# Reading a minibinder's interface with molybdopterin synthase

The surface this binder covers on the catalytic subunit of molybdopterin synthase, from an unclassified gammaproteobacterium, spans helices, strands and loops, mixing aromatic and charged side chains. The binder has 73 residues in three helices. Every structure and every shift in binding here comes from computation, not experiment.

Target: MGFKVLIQTEAIDFGKEHGLLQDSGDSVGAIATFFGTVRDFNETRKVESISIEHYSGMTESELKKILNEAKARWKISAGTIIHRVGKLHVGEGIVFVGIASSHRKEAFQSCDFIMDYLKTNAPLWKKERHDGGEDWVSSKESDQIFARSWEKGSY

Starting binder: QSAEVRRESRLAMQLAFLARKEKEKHGSGSALFQKLIKAFEAAINYLEENLSGDEYLREFIKGAKQTLRQLRQ

Each mutant carries one binder substitution and is compared with the current lead, initially the starting design.

## Binder helices 2 and 3

Leu36, in helix 2, has no steady contact with the target. Would the binder bind better or worse after Leu36→Phe?

Prediction: Better, and the mutant becomes the lead. Phe36 packs against target Trp150, probably because its larger ring reaches an aromatic surface that leucine misses.

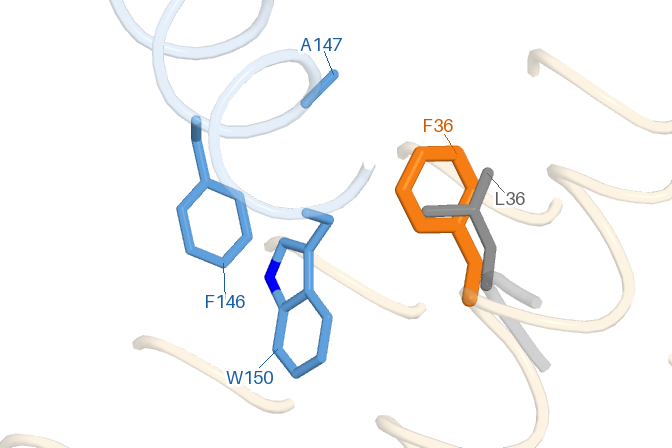
Leu36→Phe near target Phe146, Ala147 and Trp150, with the old side chain gray, the new one orange and target residues blue. Dashes in these pictures mark polar contacts in a single prediction; only those that persist from model to model count as bonds in the text.

Ala64, in helix 3, rests against target Met58. Would the Ala64→Leu mutant be preferred over the current lead?

Prediction: No, the lead binds far better. No reliable bound arrangement emerges for the mutant, which suggests too little room for leucine beside Met58.

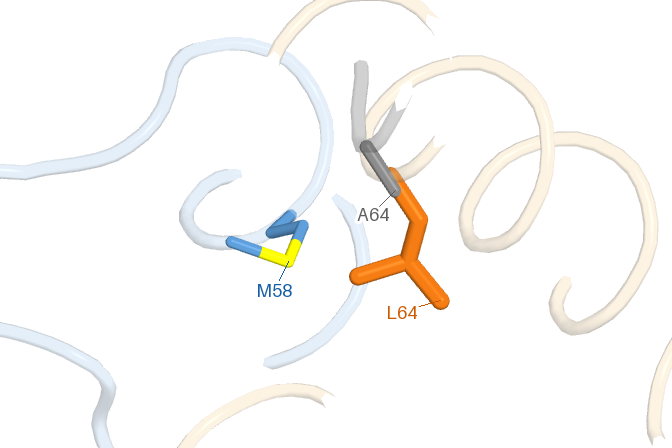
Ala64→Leu beside target Met58.

Tyr56, also in helix 3, lies against target Lys64 and Asn68. Is Tyr56→Gln deleterious to binding?

Prediction: Yes, so tyrosine stays. Gln56 makes a backbone hydrogen bond to target Ser61 but loses the ring's packing. The broad aromatic face seems to suit this helix better than a slender amide.

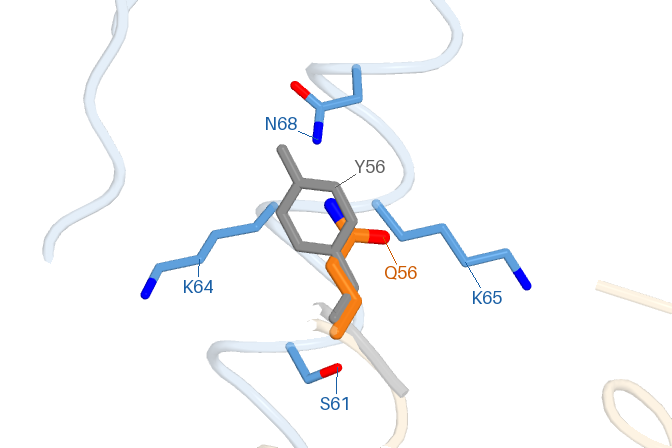
Tyr56→Gln with target Ser61, Lys64, Lys65 and Asn68.

## Facing the target helix from Met58 to Asn68

Met13, in helix 1, touches target Met58, Glu62, Pro123 and Trp125. Suppose Met13→Pro were introduced. What would happen to binding?

Prediction: It would likely improve, and Pro13 joins Phe36 in the lead. Proline keeps only the Met58 and Pro123 contacts. Binder Phe17 gains packing and a backbone hydrogen bond with target Tyr55, while binder Glu24 loses its bonds to target Lys127 and Trp136. Proline usually strains a helix, but here its compact ring may let helix 1 settle closer to Tyr55.

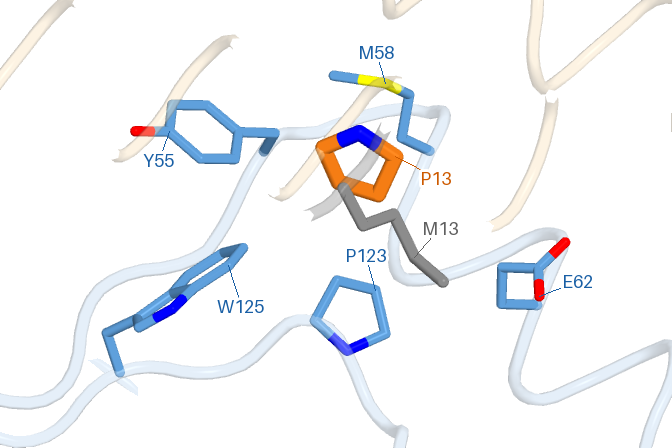
Met13→Pro among target Tyr55, Met58, Glu62, Pro123 and Trp125.

Leu57, in helix 3, makes no lasting target contact. Is Leu57→Asp likely to make the binder stickier?

Prediction: Yes, likely stickier, and Asp57 is carried forward. It forms a salt bridge with target Lys65, and neighbouring binder Tyr56 gains hydrogen bonds to target Ser61 and Asn68. Although binder Gln1 loses its hydrogen bond to Lys65, the new charge pairing plausibly outweighs that.

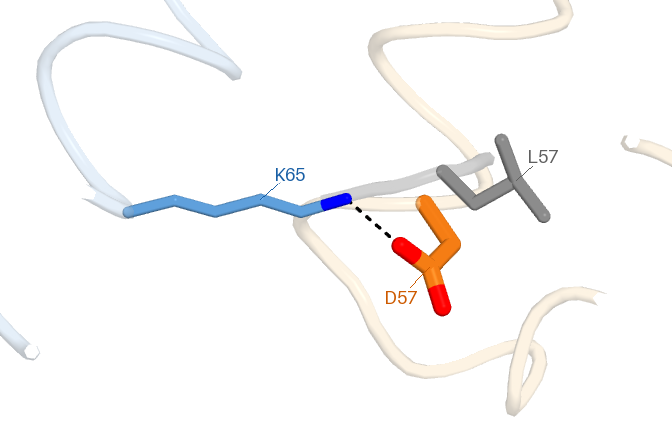
Leu57→Asp beside target Lys65.

## Along binder helix 1

In the current lead, Glu24 has no steady partner on the target. Would binding be better or worse after Glu24→Lys?

Prediction: Neither, it should be similar, and the lead stands. Lys24 finds no partner either, which may be why reversing the charge matters so little.

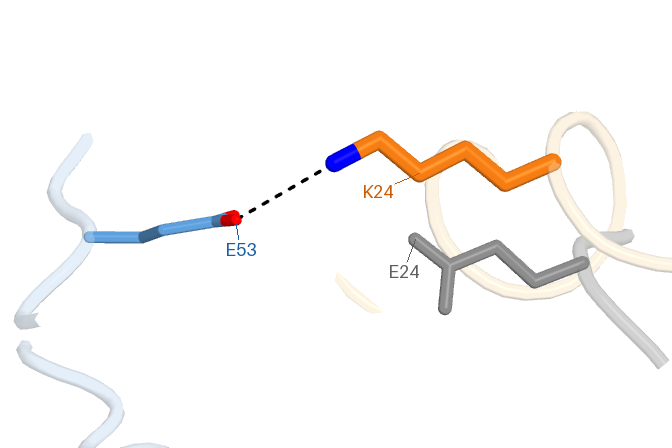
Glu24→Lys with target Glu53.

Lys21 lies against target Trp136. Would the Lys21→Ile mutant be favored over the current lead?

Prediction: No; neither binds better, so lysine remains. Isoleucine touches the same tryptophan, and lysine's hydrocarbon stem presumably already supplies comparable packing.

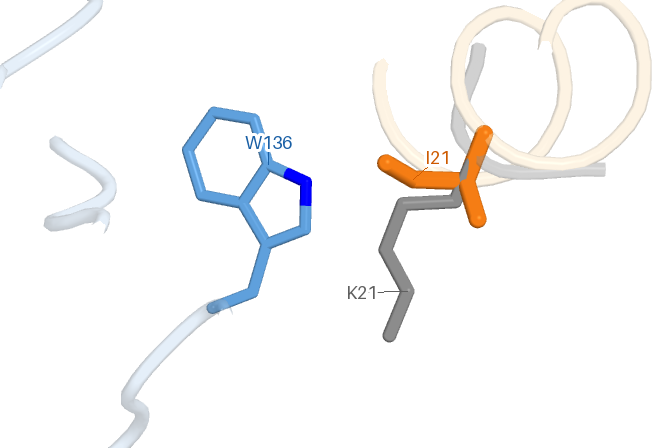
Lys21→Ile against target Trp136.

Arg10 packs against target Asn121. Does Arg10→Lys harm binding?

Prediction: No, it is neutral and is not adopted. Lys10 only grazes target Asn121 and Phe146, so arginine's closer contact apparently contributes little.

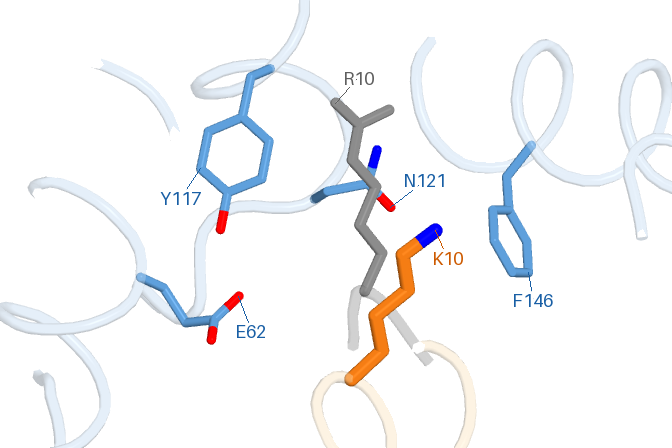
Arg10→Lys near target Glu62, Tyr117, Asn121 and Phe146.

Glu8 has no consistent contact with the target. If Glu8→Gln were introduced, what would happen to binding?

Prediction: Probably little change at all, leaving the lead as it is. Glutamine also stays clear of the target, so removing the charge seems to disturb nothing.

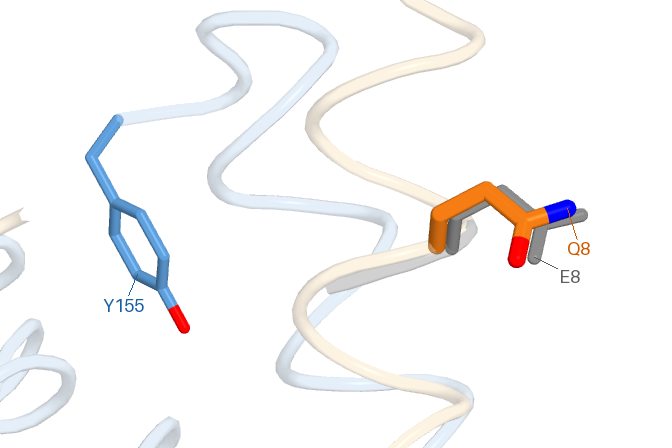
Glu8→Gln with target Tyr155.

Back at Lys21, which leans on target Trp136, is Lys21→Tyr likely to make the binder stickier?

Prediction: No, likely unchanged, and lysine is kept. Tyrosine also packs on Trp136. With charged, branched and aromatic side chains faring alike, this contact appears undemanding.

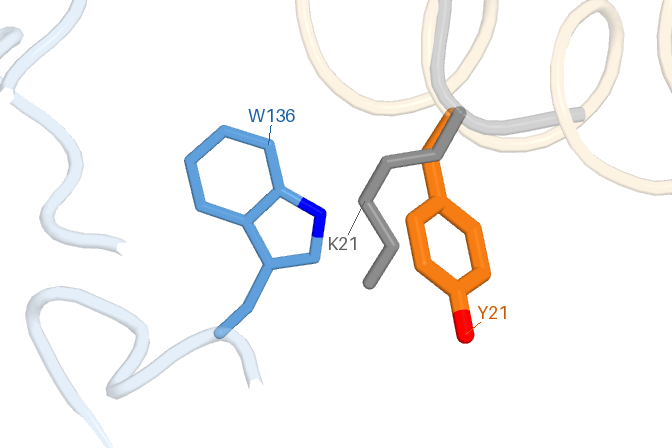
Lys21→Tyr against target Trp136.

Leu15 contacts target Phe146 and Trp150. Would Leu15→Phe strengthen or weaken binding?

Prediction: Neither, so Leu15 stays. Phe15 packs against target Tyr155 instead, and binder Lys35 gains a contact with target Trp150 as binder Ala39 loses one. These exchanges may roughly cancel.

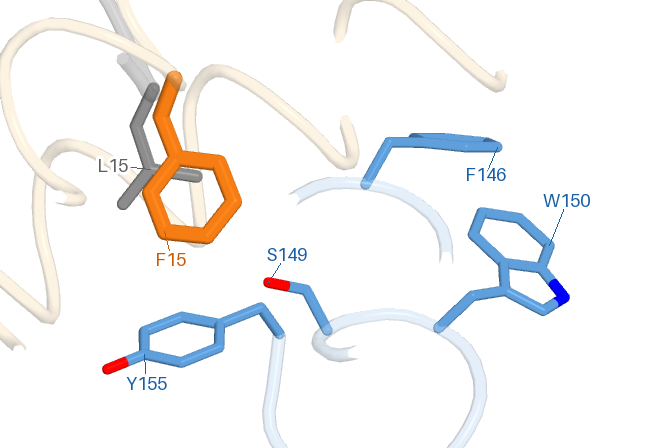
Leu15→Phe among target Phe146, Ser149, Trp150 and Tyr155.

## Around target Tyr55, Met58 and Glu62

Ala16, in helix 1, packs against target Tyr55 and shares a backbone hydrogen bond with it. Would the Ala16→Trp mutant be preferred over the current lead?

Prediction: No, the lead binds far better and is retained. The mutant cannot be placed on the target with confidence. A bulky indole probably does not fit where the binder approaches so closely.

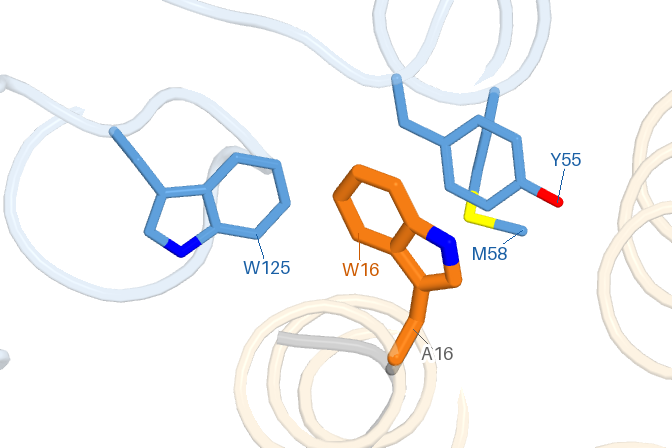
Ala16→Trp near target Tyr55, Met58 and Trp125.

Phe60, in helix 3, covers target Met58, Ser61 and Glu62. Is Phe60→Glu deleterious to binding?

Prediction: Yes, severely, and it is discarded. No dependable complex is modelled. The likely cause is the loss of the ring's packing, compounded by a negative charge beside target Glu62.

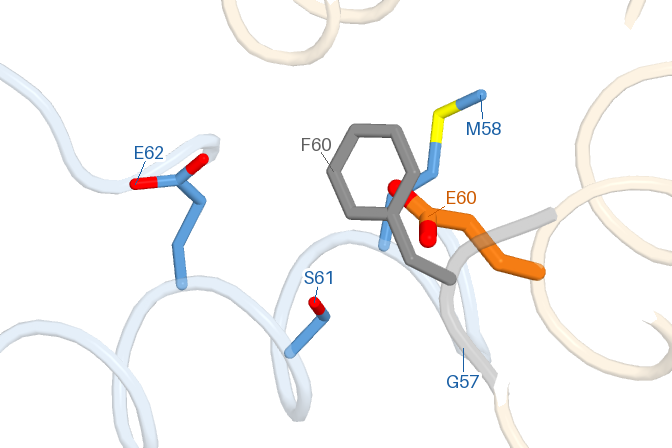
Phe60→Glu with target Gly57, Met58, Ser61 and Glu62.

Suppose the same ring, on target Met58, Ser61 and Glu62, underwent Phe60→Met. How would binding respond?

Prediction: It would probably weaken, so Phe60 remains. Methionine touches target Gly57, Met58 and Ser61 but not Glu62, and binder Phe17 loses its hold on target Tyr55. Being nonpolar seems insufficient here: a flexible chain may not fill the space as a flat ring does.

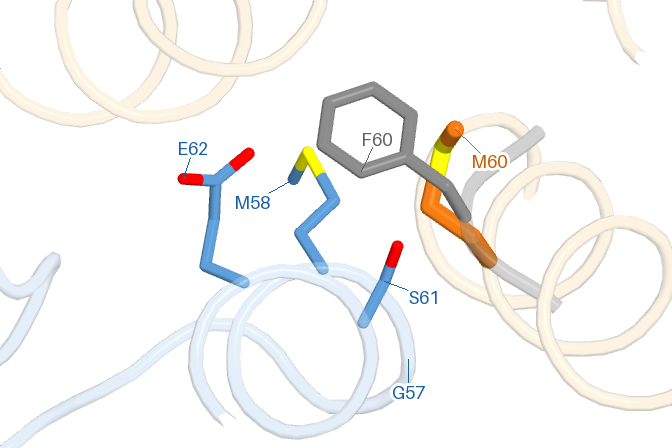
Phe60→Met with target Gly57, Met58, Ser61 and Glu62.

Ser9, in helix 1, just brushes target Glu62. Is Ser9→Gln likely to tighten binding?

Prediction: No, likely unchanged, and serine stays. Gln9 packs against and hydrogen-bonds to target Lys65, and binder Arg6 gains a salt bridge with target Glu62. The contacts do not explain why these additions bring no benefit.

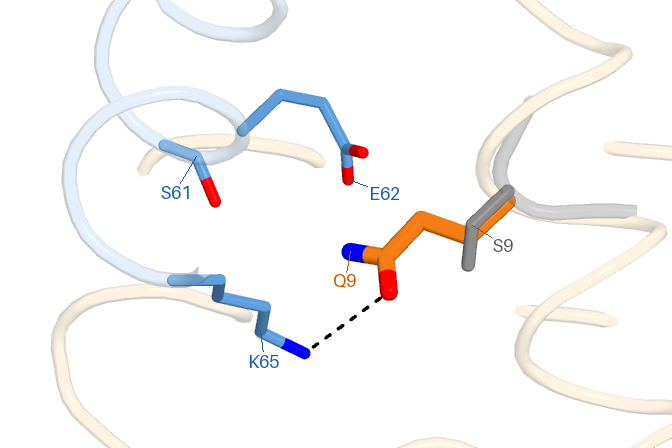
Ser9→Gln near target Ser61, Glu62 and Lys65.

Ala16 meets target Tyr55 through both packing and a backbone hydrogen bond. Would the binder bind better or worse after Ala16→Gly?

Prediction: Far worse, so alanine is kept. The hydrogen bond survives, but neither position 16 nor binder Phe17 packs on Tyr55 any longer. Glycine may also loosen the helix. Taken with the tryptophan result, this suggests a space sized for about one methyl group.

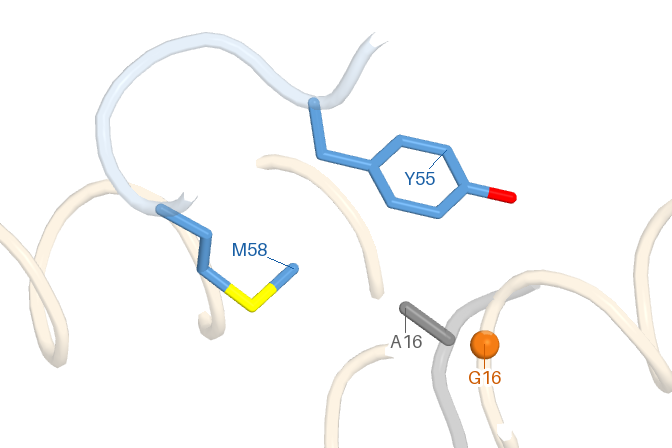
Ala16→Gly near target Tyr55 and Met58.

## What this target wants

The best design carries Met13→Pro + Leu36→Phe + Leu57→Asp and is predicted to bind far better than the starting binder.

Final binder: QSAEVRRESRLAPQLAFLARKEKEKHGSGSALFQKFIKAFEAAINYLEENLSGDEYDREFIKGAKQTLRQLRQ

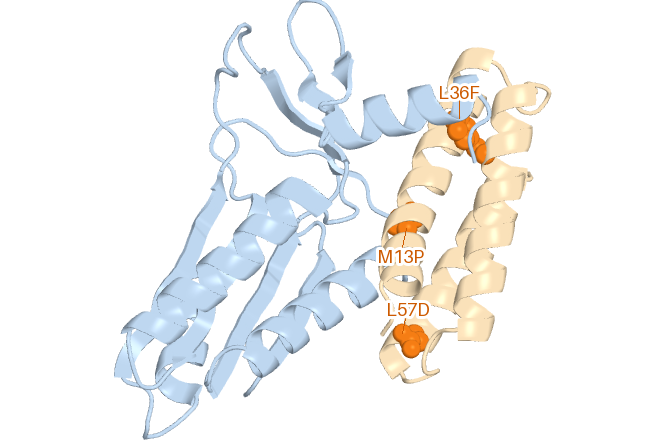
The whole final complex, with the target pale blue, the binder pale orange and side chains that differ from the start as orange spheres.

The predictions favor a close fit around target Tyr55 and Met58: alanine at binder positions 16 and 64, compact proline at 13 and phenylalanine at 60. Binder Phe17, never substituted, bridges target Tyr55, Trp125 and Trp136 in the model.

Around that centre, they favor an aromatic ring at binder position 36 for target Trp150, tyrosine at 56 along target Lys64 and Asn68, and an acidic side chain at 57 for target Lys65. Binder positions 8, 9, 10, 15, 21 and 24 tolerate the substitutions tried, without predicted gain.

The changes to avoid, by these predictions, are added bulk at 16 or 64, glycine at 16, and loss of the ring at 56 or 60, especially for a negative charge at 60.